Designing a minibinder for a Micrococcaceae monooxygenase family protein

The binder covers a mostly helical surface on an antibiotic biosynthesis monooxygenase family protein from Micrococcaceae. Small residues, including glycines, alanines and a proline, run along this patch, with charged side chains beside them and acidic residues in the adjoining loops. The binder is 82 residues long and makes nearly all its contacts through its first helix.

Target sequence: MDRPDVIYEHAHLNINIKEADAFEAAFASARHFLESAPGCRSVDLLRSIDQPTTYLLKVGWDRIEDHLDIFPKTENARNFGEAIAGYFQTDPLVVHFSG

Starting binder sequence: SEAEEEAEDEREYARVFMRYMLALGPLRRAREKAAEYADDPDEPEQAEEARRAVEKLQRLLAAYREEMEELERREEERERRQ

The predicted pose of the binder on its target:
Amino acid sequence: MDRPDVIYEHAHLNINIKEADAFEAAFASARHFLESAPGCRSVDLLRSIDQPTTYLLKVGWDRIEDHLDIFPKTENARNFGEAIAGYFQTDPLVVHFSG
Amino acid sequence: SEAEEEAEDEREYARVFMRYMLALGPLRRAREKAAEYADDPDEPEQAEEARRAVEKLQRLLAAYREEMEELERREEERERRQ
């Protein structure tokens, strides 16, 4: 059976424009913590054209449980969060989609 | 039961992890404010307020980390018994 549906995490992030370059560099250095996480299929960081202080972090997961239940317990999640969560100006809006 | 305890611990871990991560932004901003006022002789009350905010957030993060470590220890104990 193929895996017809990816579960996409969409995390909407607000970043201080003065720190956008630093945030992108931190993300580039830390993205492997997501890419190597159990169940992770893809990682994309997209910057909004309309609101340059806004990013979409899009992460493909095998199952929603891989993101919500398993990932938080991993060393990967701690390392990723410690590398990038300090840049968030507001709490991220996180939603999931069936792809 | 052990199965119910484990499930409750896993849900608590996820909640504490989220709170921990969400406090990192406020801590960073409080540290920036404290640095902004660190050598400002005209704003001594602002400097003190910023330092207190950093200390409060540091204590909060330390408490969350301790909670996560305790839940990890409980899981390790369950694994040893099985």

However plausible they seem, the structures and binding effects described here are computed, not measured. Each trial alters the current lead, meaning the best design so far, and is compared with it.

What does L22R+E32N do to the starting binder? The pair is predicted to be beneficial and becomes the current lead. Binder Leu22 lies against target Asp91, and arginine keeps that contact while adding a salt bridge. Further along the first helix, binder Glu32 sits near another negative charge, target Glu19, whereas the uncharged Asn32 only grazes it. Both changes plausibly suit these acidic loop residues, but their contributions cannot be separated.

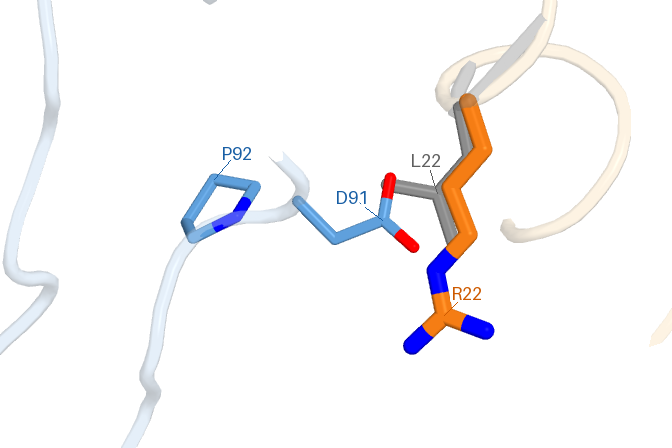
L22R is shown beside target Asp91 and Pro92, with the old side chain in gray, the new one in orange and the target's residues in blue. Dashes in these pictures mark polar contacts in a single prediction; a bond that most other predictions lack is treated as absent in the text.

How does the binder respond to L24A? This change is predicted to be strongly deleterious and is dropped. Binder Leu24 rests against target Ala85, and with alanine in its place the complex cannot be modelled reliably. A residue as small as target Ala85 may need a long nonpolar partner to reach and cover it.

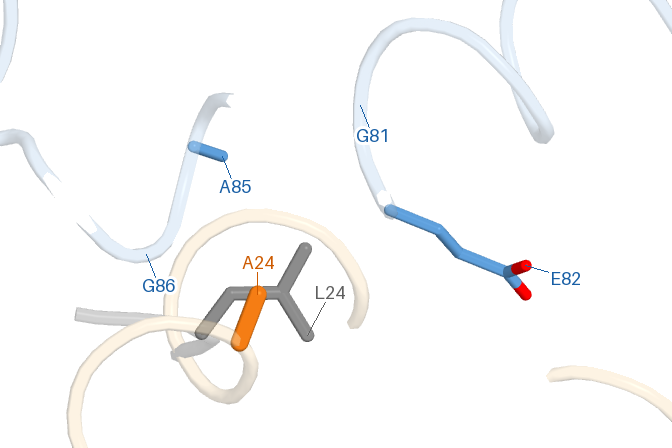
L24A is shown with target Gly81, Glu82, Ala85 and Gly86.

What follows from E10S? The predicted effect is beneficial, so Ser10 joins the current lead. Near the start of the first helix, the salt bridge from binder Glu10 to target Lys73 gives way to a hydrogen bond from serine. Elsewhere, binder Arg29 loses its contact with target Gln89. A small polar side chain evidently suits the position, although these contacts do not explain the gain.

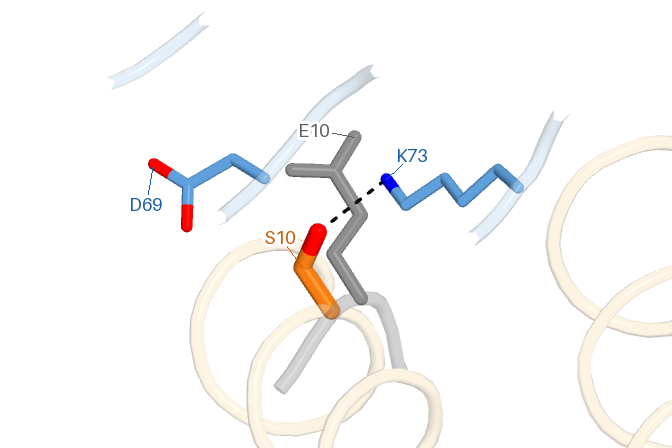
E10S is shown with target Asp69 and Lys73.

How does R28N fare? It is predicted to be deleterious, and the current lead stands. Binder Arg28 forms a salt bridge with target Glu19 and lies across target Gly86 and Tyr87. Asparagine still touches the glycine and hydrogen bonds to its backbone, but loses the other partners. The new bond apparently does not make up for the shorter reach.

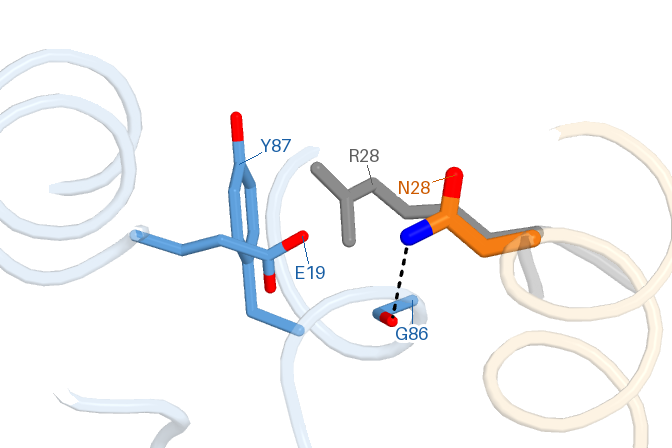
R28N is shown with target Glu19, Gly86 and Tyr87.

What happens with L24S+R28N? The combination is predicted to be strongly deleterious and is set aside. In the current lead, binder Leu24 touches target Glu82 and Ala85, while binder Arg28 pairs with target Glu19. The variant has no dependable binding position, so its contacts are unknown. Since R28N alone costs less, putting a small polar serine in place of the leucine probably adds to the damage.

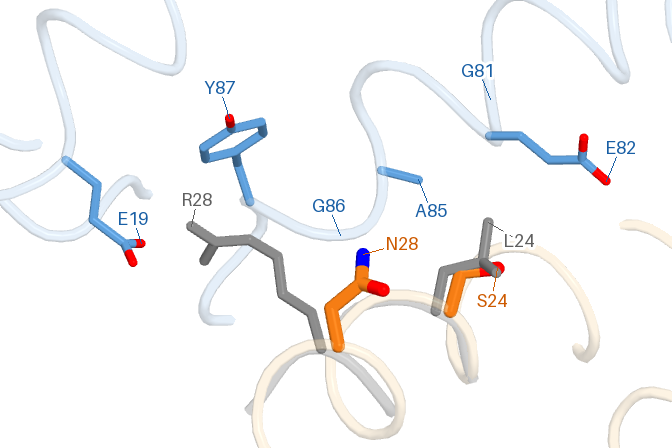
L24S+R28N is laid onto the earlier design's pose, with target Glu19, Glu82, Ala85, Gly86 and Tyr87 among the residues drawn.

What does L24A do now that the binder carries Ser10? The prediction is again strongly deleterious, and leucine stays. This time the complex can be modelled, and binder Ala24 still touches target Ala85 but no longer reaches target Glu82. This supports the idea that the bulk of leucine fills space between the helices that a methyl group leaves open.

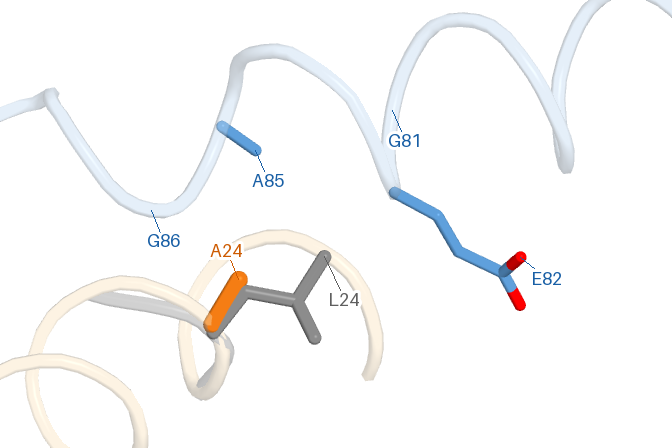
L24A is drawn beside target Gly81, Glu82, Ala85 and Gly86.

What is the effect of R28H? It is predicted to be neutral, so the current lead keeps Arg28. Histidine replaces the salt bridge to target Glu19 with a hydrogen bond and close contact, and stays against target Gly86 while losing target Tyr87. Binder Asn32 also gains a hydrogen bond to target Glu19. Hydrogen bonds to this carboxylate seem able to stand in for the charge pair.

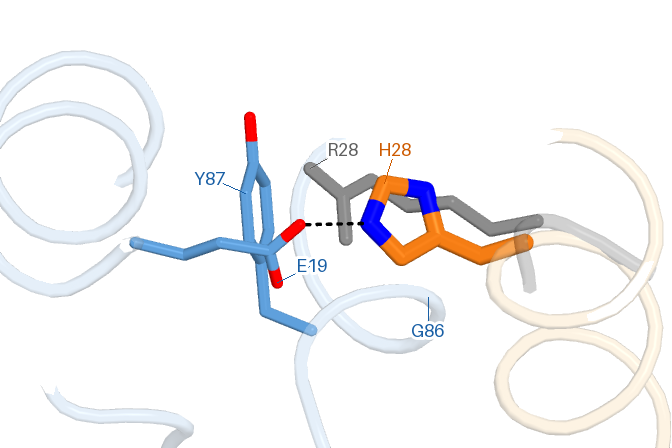
R28H is shown with target Glu19, Gly86 and Tyr87.

What comes of R65Q, in the binder's second helix? The predicted effect is neutral, and the change is not kept. Binder Arg65 touches target Arg78, bringing positive charges together, while glutamine makes no lasting contact with the target. Relief from repulsion may offset the lost contact, or the position may simply contribute little.

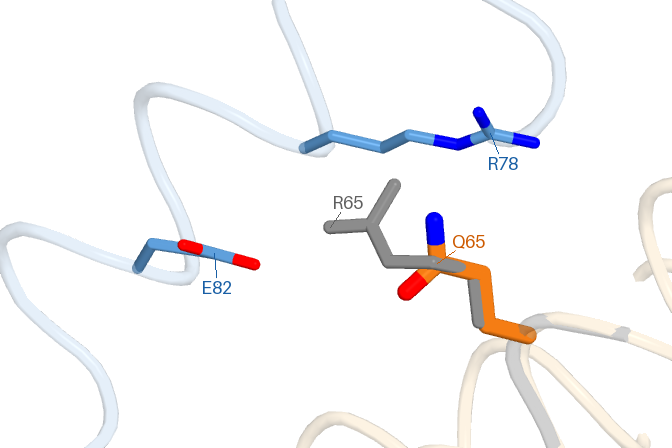
R65Q is shown with target Arg78 and Glu82.

How does G25R+R65P turn out? It is predicted to be strongly deleterious and is discarded. In the current lead, binder Gly25 just brushes target Ala85, Gly86 and Phe88, and binder Arg65 meets target Arg78. The variant cannot be placed on the target with any certainty. Arginine might crowd the space over the glycine, and proline might disrupt the second helix, but neither change is tested alone.

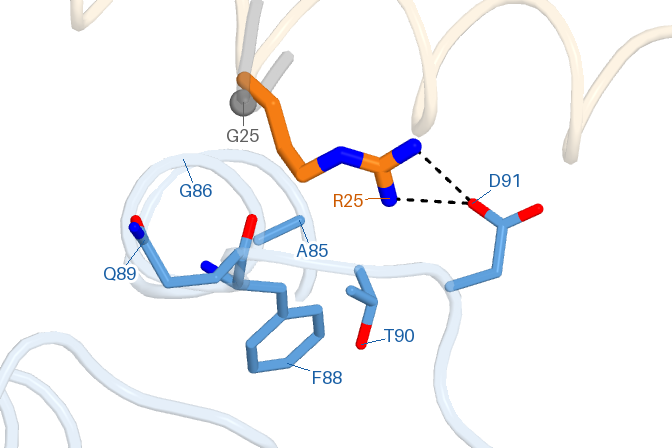
G25R is shown with target Ala85, Gly86, Phe88, Gln89, Thr90 and Asp91.

What does A14V bring? This change is predicted to be beneficial and is carried forward. Binder Ala14 makes only glancing contact with target Leu68 and Pro72, whereas valine settles against the proline. Its extra methyl groups probably cover more of the nonpolar ring, improving the fit toward this end of the first helix.

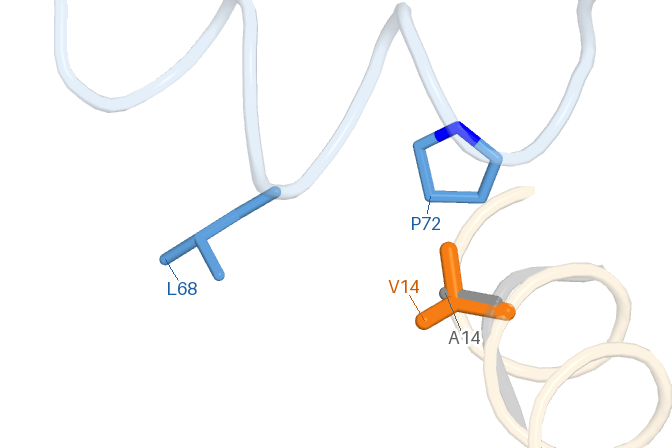
A14V is shown with target Leu68 and Pro72.

How does the design fare with F17L? The prediction is deleterious, so phenylalanine remains. Binder Phe17 spans target Pro72 and Ala77, while leucine touches only the proline. Both side chains are hydrophobic, which suggests that the size and flat shape of the aromatic ring matter here as well.

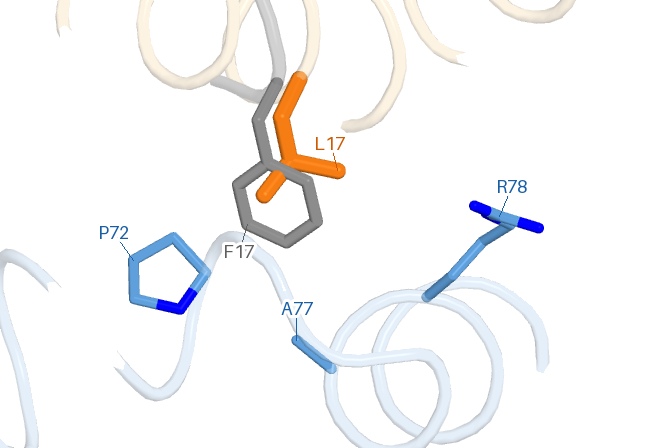
F17L is shown with target Pro72, Ala77 and Arg78.

What results from R28L? It is predicted to be deleterious, leaving the current lead unchanged. Leucine preserves the arginine's contact with target Gly86 but gives up target Tyr87 and the salt bridge to target Glu19. Asparagine also misses that glutamate and does worse, while histidine reaches it and holds level. A polar link to target Glu19 is therefore the likely requirement.

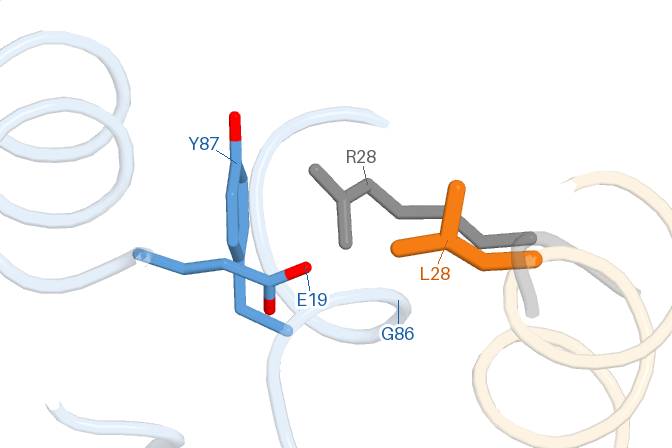
R28L is shown with target Glu19, Gly86 and Tyr87.

What does R22P do? The change is predicted to be strongly deleterious and is rejected. The salt bridge from binder Arg22 to target Asp91 disappears, and proline scarcely reaches the aspartate. Binder Val14, about two turns away, also loses contact with target Pro72. Proline lacks the backbone hydrogen that a helix uses for bonding, so this distant loss may reflect a bent or shifted first helix.

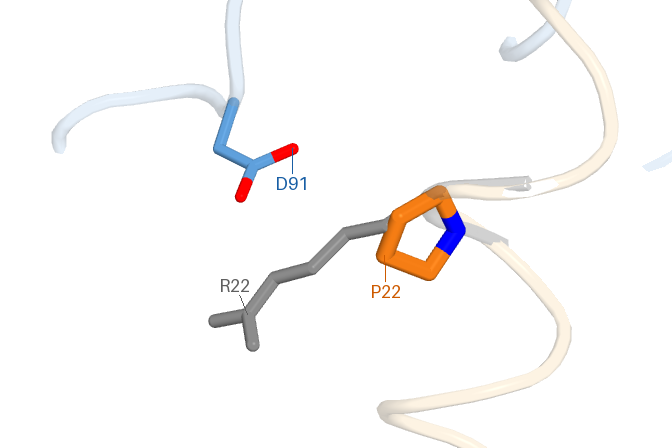
R22P is shown with target Asp91.

How does M21I+R28H compare with the current lead? The pair is predicted to be beneficial, and both changes are adopted. Binder Ile21 sits over target Gly81, as methionine does before the change. Binder His28 again trades the arginine's salt bridge for a hydrogen bond to target Glu19, and touches both that residue and target Gly86. Binder Asn32 gains a hydrogen bond to the same glutamate, and binder Arg29 regains contact with target Gln89. Because R28H alone is neutral in an earlier lead, isoleucine may supply the gain or act together with histidine, but M21I is not tested by itself.

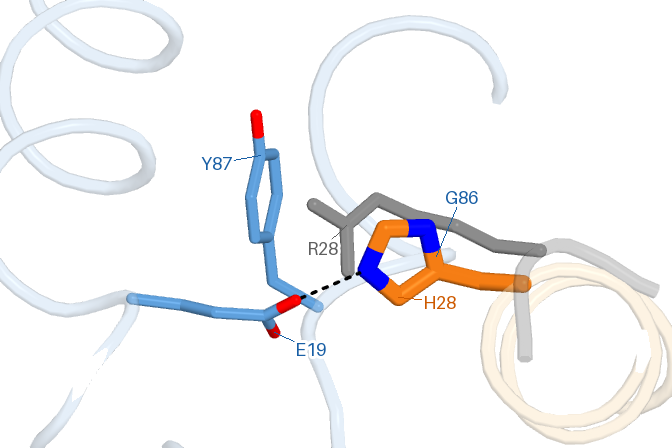
R28H is drawn beside target Glu19, Gly86 and Tyr87.

What is the outcome of Y13F+Y20F? Together they are predicted to be neutral, and the tyrosines stay. Binder Phe13 keeps the contact with target Lys73. Binder Phe20 still lies against target Glu82 but loses the tyrosine's hydrogen bond, while binder Arg65 gains a salt bridge to that glutamate. The rings may matter more than their hydroxyl groups, though the salt bridge could be masking a loss.

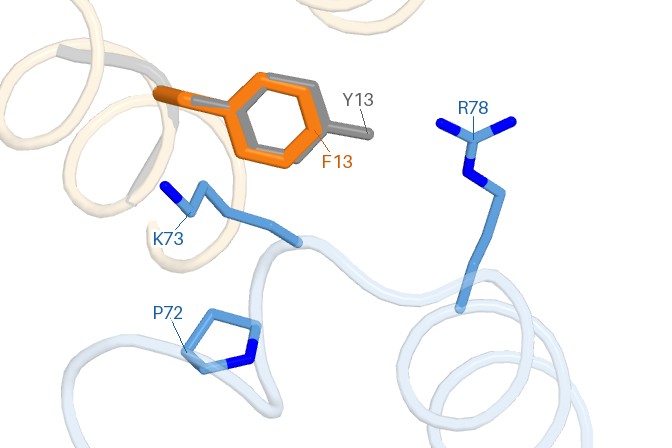
Y13F is shown with target Pro72, Lys73 and Arg78.

What happens with F17I? It is predicted to be deleterious and is not adopted. In the current lead, binder Phe17 touches target Pro72, Ala77 and Arg78. Isoleucine misses the alanine, and a new salt bridge from binder Arg65 to target Glu82 does not make up the difference. Leucine also misses target Ala77, so reaching it is a likely advantage of the ring.

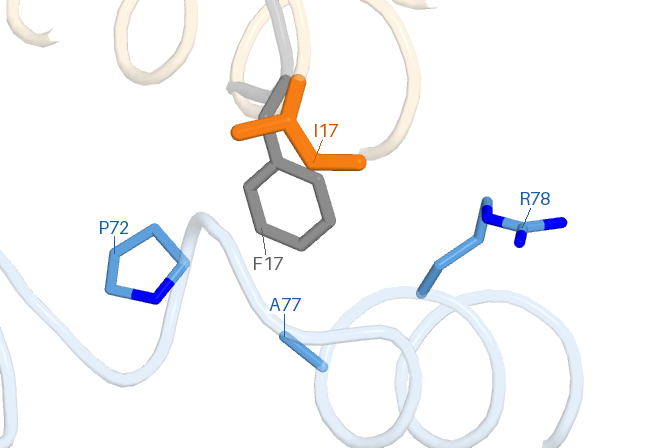
F17I is shown with target Pro72, Ala77 and Arg78.

The best design overall carries E10S+A14V+M21I+L22R+R28H+E32N. Relative to the start, these changes together are predicted to be strongly beneficial, and the interface is modelled with confidence.

Final binder sequence: SEAEEEAEDSREYVRVFMRYIRALGPLHRARNKAAEYADDPDEPEQAEEARRAVEKLQRLLAAYREEMEELERREEERERRQ

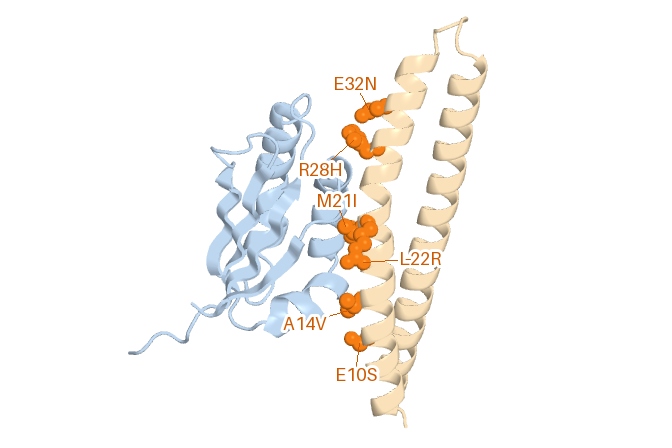
The whole final complex is shown with the target in pale blue, the binder in pale orange and the side chains that differ from the start as orange spheres.

The predictions favor an unbroken binder helix that lays substantial nonpolar side chains over the target's small residues. The clearest cases are binder Leu24 against target Glu82 and Ala85, binder Phe17 across target Pro72, Ala77 and Arg78, and binder Val14 on target Pro72. Binder Ile21 over target Gly81 fits this pattern, although its support comes from a paired change.

Around this core, the predictions favor matched polar partners. Binder Ser10 hydrogen bonds to target Lys73, and binder Arg22 pairs with target Asp91. Binder position 28 needs a side chain that can bond to target Glu19, such as histidine or arginine, with uncharged Asn32 alongside in the best design. Binder Arg29 bonds to the backbone of target Phe88, though no substitute is tested. Binder positions 13 and 20 accept tyrosines or phenylalanines, and position 65 tolerates glutamine.

The predictions argue against shrinking binder Leu24, replacing binder Phe17 with leucine or isoleucine, losing the link from position 28 to target Glu19, and putting proline into the binding helix. Bulk at binder Gly25 and proline in the second helix also call for caution, although they are tested only together.